The target is the staphylococcal accessory regulator SarR.

Target sequence: MEKFAVKDMKELMVISYTSKYLQSTIKREYNLTYEELFILTFIHGSRRPSYNVKDIIRASEFKPYYITKALQKLKELGFLSKKRNEQDERTVIVEVSKPQYRKMDALFEKIEKLF

Starting minibinder sequence: QSGPAAFLNAYFTMFASGKNAAAKRRRFREMLPPGLLRRLAEYALAFVERNAAGEPDPEDRRYFERKRRFLRELLEEVDRELQ

Predicted complex (target, then binder):
Amino acid sequence: MEKFAVKDMKELMVISYTSKYLQSTIKREYNLTYEELFILTFIHGSRRPSYNVKDIIRASEFKPYYITKALQKLKELGFLSKKRNEQDERTVIVEVSKPQYRKMDALFEKIEKLF
Amino acid sequence: QSGPAAFLNAYFTMFASGKNAAAKRRRFREMLPPGLLRRLAEYALAFVERNAAGEPDPEDRRYFERKRRFLRELLEEVDRELQ
């Protein structure tokens, strides 16, 4: 996915302020970090049953450590599962079942009411 | 620039549909300058269209169609404001 092209510094400041406002509100109410929210919205918007962790990292442009840490938390919260590729153990696969997608839908309906 | 813009695009895409669509479109128009909002909505629409391509699940196809409709309506409203 191509990056969103920021036109100038004024636009960058508006994007940054708005993103911080939204993230801080959701963090306060639901204890979800910036990286956790990014992963949830990326997966929810993509609707795939599985994802290569490398593709999630590339889409986020966060350092890999922060994405893998956020994925572990989301697994613990029950939004997704992780497994190693049986043919390539260096590759980690995120799996999202239909019940897990419904759990995400319910969360987003609640978050939606904050705005 | 990637993190904040990627987050804002994902957030915007997440809420682009569902009940109270008109109120949500108004909220976005109040939150962001119209030129920026237009470009974000176009970017989000492109993302939705890429993910919708070839989707076999009818529930997910309806999900994407709701997103597409919301974003097109938002773009129409923004274009009127920019005239």

All structures and changes in binding described here are computed predictions, and none has been confirmed by measurement.

The first step puts arginine in place of the binder's Phe15 and tyrosine in place of its Asn51. Phe15 rests against SarR's Ile111 and Glu112, while Asn51 meets SarR's Ser46 and makes a backbone hydrogen bond to its Arg48. With both mutations, the complex is predicted to form far less readily, so the starting design remains the current lead. The variant has no reliable docking position. A charge beside the target's Ile111 could be costly, but either mutation may be responsible.

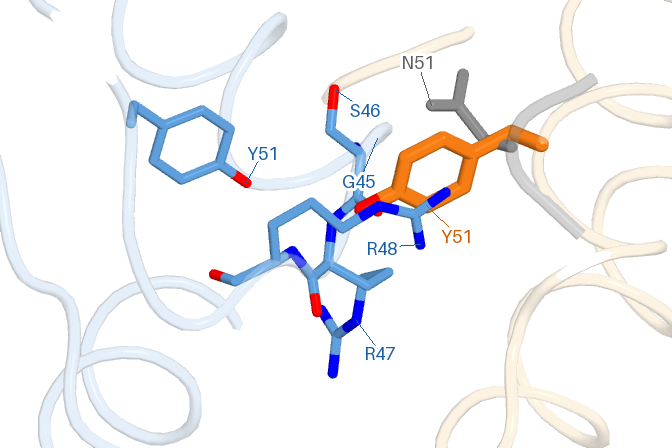
Tyrosine in place of Asn51, overlaid on the earlier pose near SarR's Ser46, Arg47 and Arg48, with the old side chain gray, the new one orange and target residues blue. Dashes in these pictures mark polar contacts in a single prediction; the text goes by what most predictions agree on, which may be fewer bonds.

Next come tyrosine in place of Phe15, beside the target's Ile111 and Glu112, and aspartate in place of Gly35, which has no consistent contact. The pair is predicted to stabilize the complex, and both are carried forward. The binder shifts, leaving Tyr15 just grazing Glu112, while Asp35 forms a salt bridge with SarR's Lys7 despite the like charge of SarR's Glu11 nearby. The binder's Ser17 and Lys24 gain hydrogen bonds to Glu112, though Lys24 loses its salt bridge there. The new charge pair or the repositioning may explain the gain.

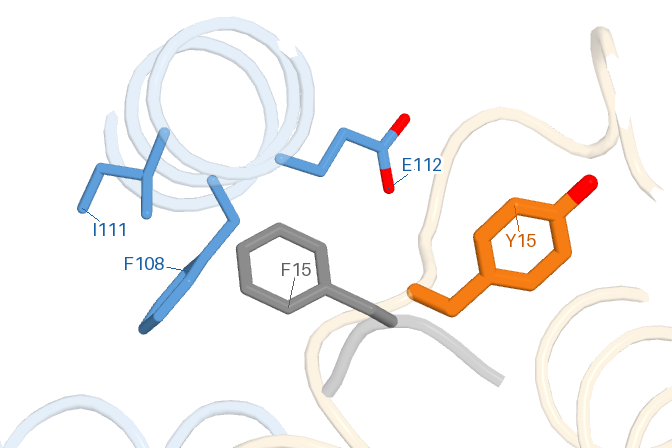
Tyrosine in place of Phe15, with SarR's Phe108, Ile111 and Glu112.

Leucine then goes in place of Arg39. This arginine lies against the target's Phe4 and Lys7, hydrogen bonds to the backbone of its Ala5 and forms a salt bridge with its Glu11. The leucine form is predicted to perform far worse than the current lead. It cannot be placed with confidence, plausibly because leucine offers neither polar interaction.

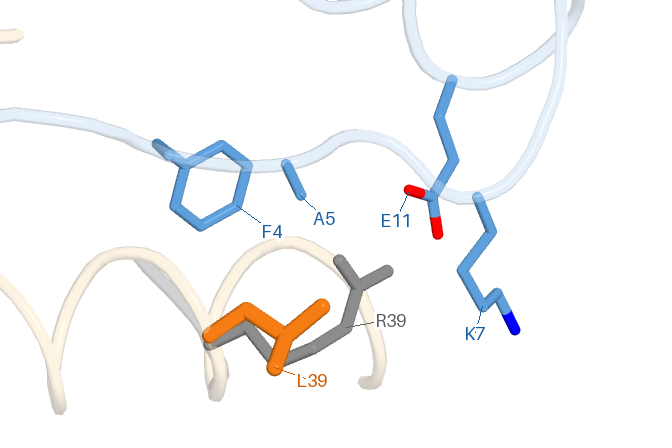
Leucine in place of Arg39, overlaid on the earlier pose with SarR's Phe4, Ala5, Lys7 and Glu11.

The next mutation is phenylalanine in place of Tyr11, a first-helix residue that has no stable target contact in the current lead. What it produces is tighter predicted binding, and it is kept. Phe11 settles against SarR's Leu22, Ile26 and Phe115, and the binder's Lys24 regains its salt bridge to Glu112 as the recently acquired hydrogen bonds there disappear. Removing the hydroxyl probably lets the ring sit more comfortably in this nonpolar patch.

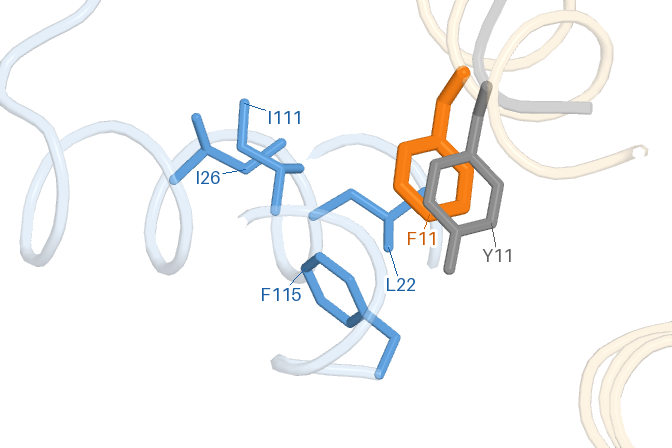
Phenylalanine in place of Tyr11, with SarR's Leu22, Ile26, Ile111 and Phe115.

On the third helix, glutamate goes in place of Arg50, which touches the target's Met1. The complex is expected to form about as readily, and Arg50 stays. Glutamate touches Met1 too, suggesting that this contact cares little about charge.

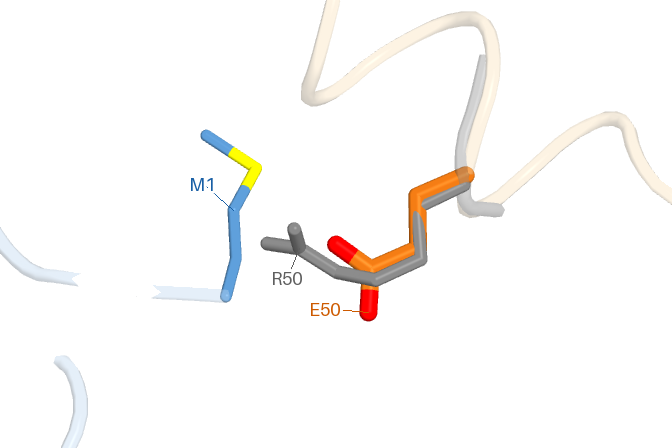
Glutamate in place of Arg50, with SarR's Met1.

The following step combines isoleucine in place of Leu32, a loop residue against SarR's Thr18, with serine in place of Leu40, which lies on SarR's Phe4. The computed outcome is a greatly destabilized complex. Ile32 loses its hold on Thr18, Ser40 still reaches Phe4, and the binder's Phe11 parts from the target's Ile26. Poorer hydrophobic packing is a likely cause, though the two mutations cannot be judged separately.

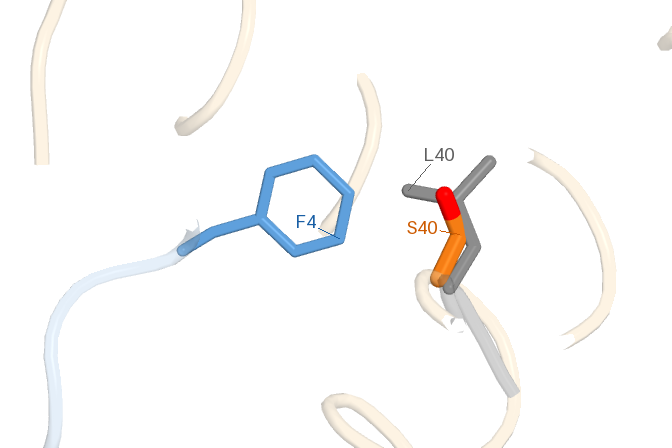
Serine in place of Leu40, with SarR's Phe4.

Now tyrosine goes in place of Leu8, which contacts the target's Ile15 and Thr18, and lysine in place of Arg39, the partner of the target's Glu11 and Ala5 backbone. This form is predicted to fare far worse than the current lead, and no trustworthy pose emerges. Lysine keeps the charge but may miss arginine's hydrogen-bonding geometry, or the tyrosine may simply be too bulky.

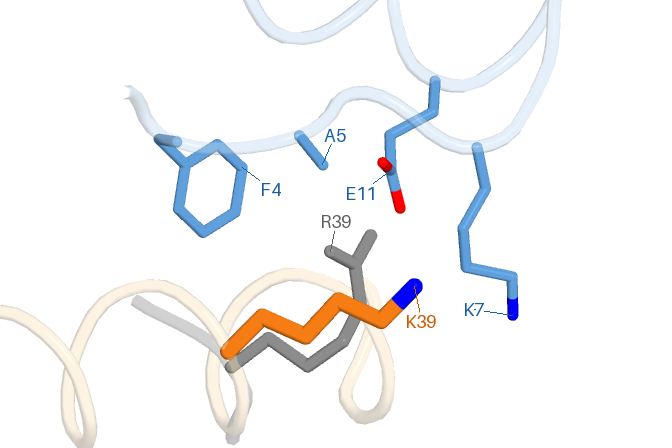
Lysine in place of Arg39, overlaid on the earlier pose with SarR's Phe4, Ala5, Lys7 and Glu11.

The first helix next takes aspartate in place of Asn9, which only brushes SarR's Phe4, and tryptophan in place of Phe11, which sits against SarR's Leu22, Ile26 and Phe115. Together they produce much weaker predicted binding. Trp11 keeps those neighbors and adds the target's Ile111, Asp9 skims the target's Met1, and the binder's Asn51 leaves SarR's Ser46. These contacts do not explain so large a loss, although crowding by the indole and the added charge are both candidates.

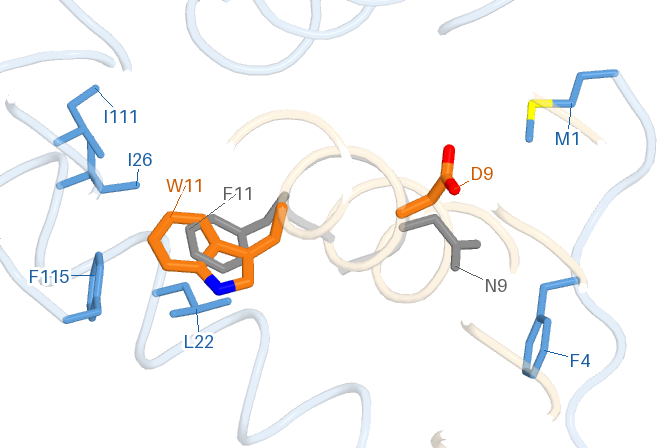
Tryptophan in place of Phe11 and aspartate in place of Asn9, with SarR's Met1, Phe4, Leu22, Ile26, Ile111 and Phe115.

On the fourth helix, glutamate goes in place of Asp60, which forms salt bridges with the target's Arg47 and Lys98. With this mutation, the complex is predicted to form far less readily. There is no dependable structure to inspect, but since the charge is unchanged, the shorter side chain seems to matter, perhaps for positioning the carboxylate between its partners.

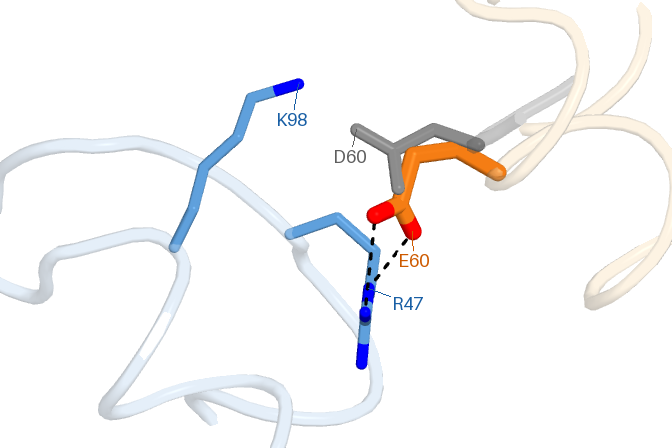
Glutamate in place of Asp60, with SarR's Arg47 and Lys98.

Another step puts methionine in place of Arg39, with its links to SarR's Phe4, Ala5, Lys7 and Glu11, and histidine in place of Phe47, which rests on SarR's Met1 and Gly45. The pair strongly destabilizes the modelled complex and leaves the binder's position uncertain. Losing the arginine's polar contacts would fit the earlier results at that position, but the histidine may contribute as well.

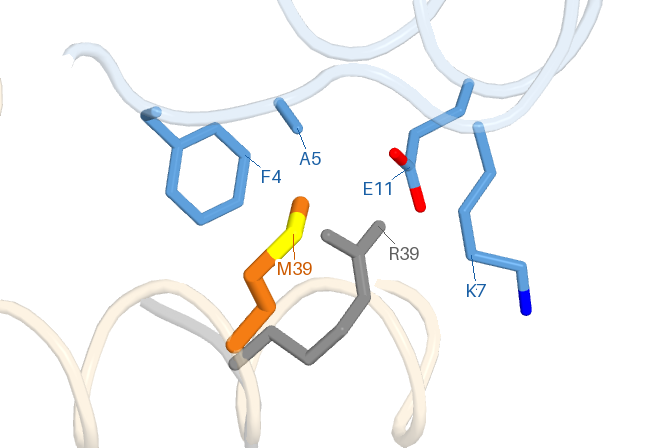
Methionine in place of Arg39, overlaid on the earlier pose with SarR's Phe4, Ala5, Lys7 and Glu11.

Isoleucine is then tried in place of Tyr15, which in the current lead lies against the target's Glu112 and hydrogen bonds to the backbone of its Phe115. The isoleucine form is predicted to perform worse. It keeps the Glu112 contact but lacks the hydrogen bond, so the ring's reach and its hydroxyl are probably useful here.

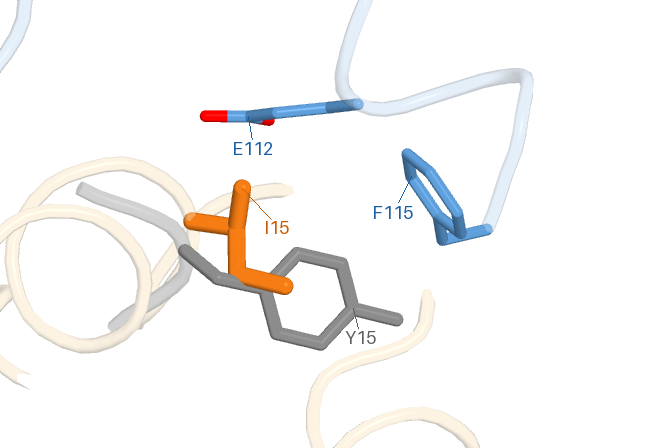
Isoleucine in place of Tyr15, with SarR's Glu112 and Phe115.

Near the binder's N-terminus, glutamate goes in place of Gln1 and valine in place of Ala5. Gln1 makes only glancing contact with SarR's Phe62, as Ala5 does with SarR's Phe4 and Ile15. The result is essentially unaltered predicted binding, and neither is kept. Glu1 grazes the target's Leu12, and Val5 meets Phe4 and Ile15 more fully, without an evident net benefit.

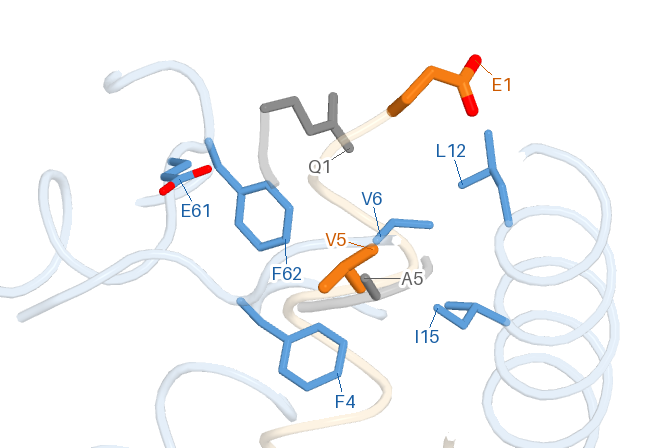
Valine in place of Ala5 and glutamate in place of Gln1, with SarR's Phe4, Leu12, Ile15 and Phe62.

Next are methionine in place of Tyr15, the neighbor of the target's Glu112 and Phe115, and phenylalanine in place of Leu32, beside the target's Thr18. With these mutations, the complex is expected to form less readily. Met15 touches Glu112 without the hydrogen bond to Phe115. Phe32 adds a contact with SarR's Val14, but the binder's Pro33 loses its own there, and Phe11 leaves SarR's Ile26. The missing tyrosine may again matter, as may the rearranged packing.

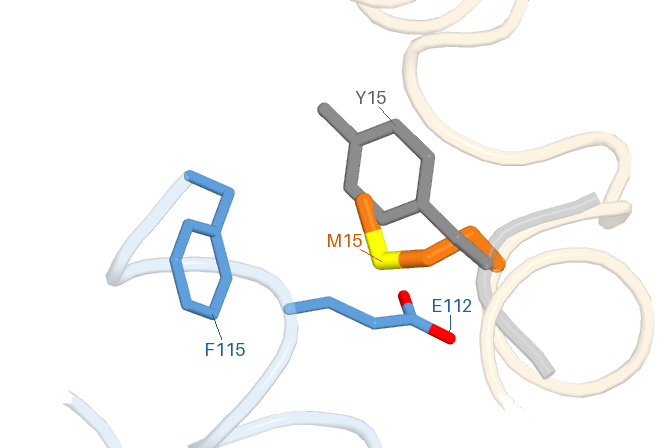
Methionine in place of Tyr15, with SarR's Glu112 and Phe115.

The next step puts leucine in place of Phe12, which has no persistent target contact, and phenylalanine in place of Arg27, a second-helix residue hydrogen bonded to the backbone of SarR's Phe115. The predicted outcome is a more stable complex, and both join the current lead. Leu12 remains disengaged, whereas Phe27 lies against the target's Leu22 and Phe115. The binder's Met14 and Met31 also pick up SarR's Glu112 and Thr18, respectively. Extending the hydrophobic cluster around Phe11 is a plausible reason, although Phe27 is not tested alone.

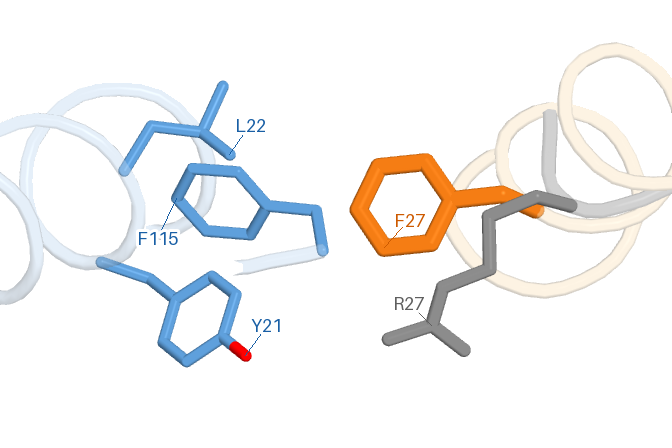
Phenylalanine in place of Arg27, with SarR's Tyr21, Leu22 and Phe115.

Phenylalanine then goes in place of Leu40, which leans on the target's Phe4. This form is predicted to do worse than the current lead. The ring reaches SarR's Ile15 as well as Phe4, but the binder's Ala10 loses touch with SarR's Thr41. The extra bulk may nudge the first helix out of position.

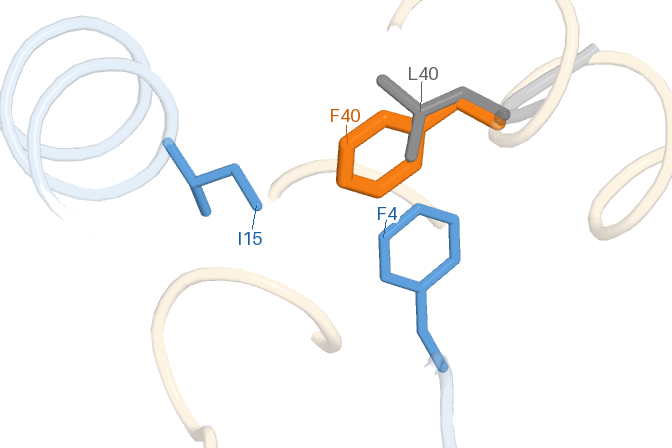
Phenylalanine in place of Leu40, with SarR's Phe4 and Ile15.

Tyrosine in place of Phe7 comes together with isoleucine in place of Ala46. Phe7 sits among the target's Ser19, Tyr34 and Leu37, while Ala46 hardly reaches the target's Met1. What the pair produces is weaker predicted binding. Tyr7 adds SarR's Phe38 and Ile46 makes fuller contact with Met1, so the contacts alone do not account for the loss. Burying a hydroxyl at position 7 is one possible cost.

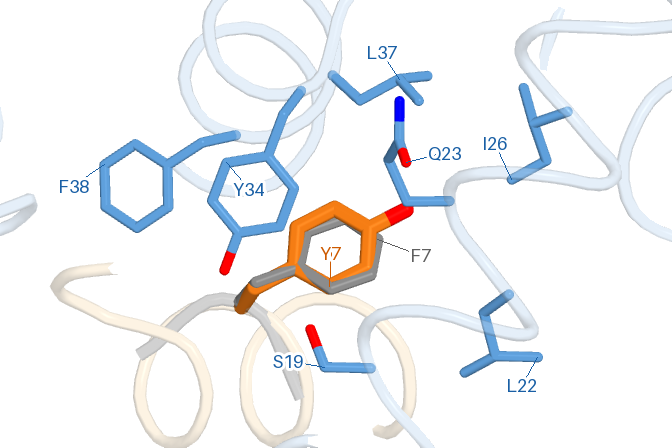
Tyrosine in place of Phe7, with SarR's Ser19, Tyr34, Leu37 and Phe38.

The third helix then takes asparagine in place of Tyr43 and phenylalanine in place of Asn51. Tyr43 lies along SarR's Met1 through Phe4 and hydrogen bonds to the Glu2 backbone, while Asn51 touches SarR's Ser46. With these mutations, the complex is predicted to form less readily. Asn43 keeps the hydrogen bond but touches only Glu2. Phe51 retains Ser46 and engages SarR's Arg48, while the binder's Ala10, Met14 and Arg50 lose contacts. The gains around Arg48 may be too little to offset losing the ring along the target's N-terminus.

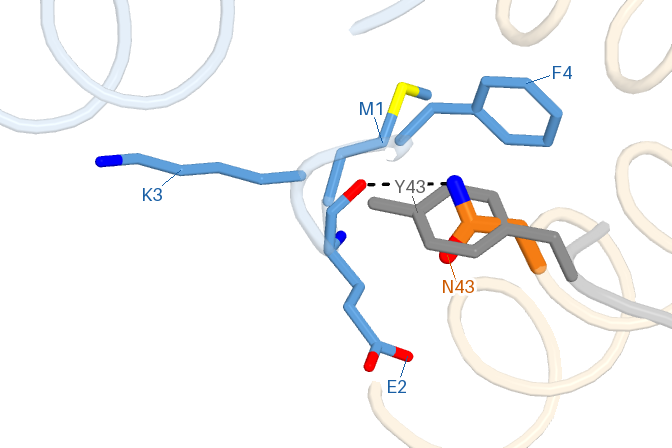
Asparagine in place of Tyr43, with SarR's Met1, Glu2, Lys3 and Phe4.

The best design overall carries phenylalanine in place of Tyr11, leucine in place of Phe12, tyrosine in place of Phe15, phenylalanine in place of Arg27 and aspartate in place of Gly35. It is predicted to bind far better than the starting design, and its interface is modelled with confidence.

Final minibinder sequence: QSGPAAFLNAFLTMYASGKNAAAKRRFFREMLPPDLLRRLAEYALAFVERNAAGEPDPEDRRYFERKRRFLRELLEEVDRELQ

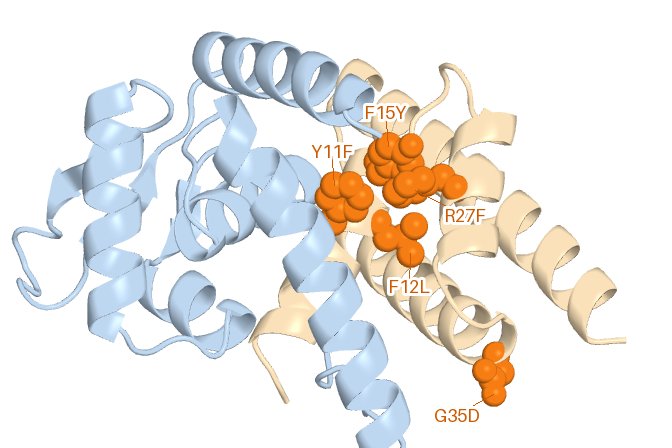
The whole final complex, with SarR pale blue, the binder pale orange and the side chains that differ from the start as orange spheres.

Against SarR, the predictions favor nonpolar rings over the target's Leu22, Ile26 and Phe115. The clearest evidence is for phenylalanine at binder position 11, with Phe27 a likely partner. Nearby they favor Phe7 against the target's Tyr34 and Leu37, and tyrosine over isoleucine or methionine at position 15. Along SarR's N-terminal stretch, the preferred binder has an aromatic Tyr43 and a medium-sized hydrophobe, Leu40, with Leu32 further along on the target's Thr18. Several of these preferences rest on paired mutations, as does the case for Leu12 and Asp35, neither of which holds a steady contact in the final model.

The favored polar anchors are the binder's Arg39, facing SarR's Glu11 and Ala5 backbone, and its Asp60, facing SarR's Arg47 and Lys98. Every variant that replaces either is predicted to bind far more weakly, even when the charge is kept, whereas position 50 tolerates charge reversal. The predictions argue for leaving those anchors alone and for avoiding a hydroxyl at position 11 or extra bulk at positions 7, 11 and 40, where larger side chains touch more of the target yet belong to poorer designs.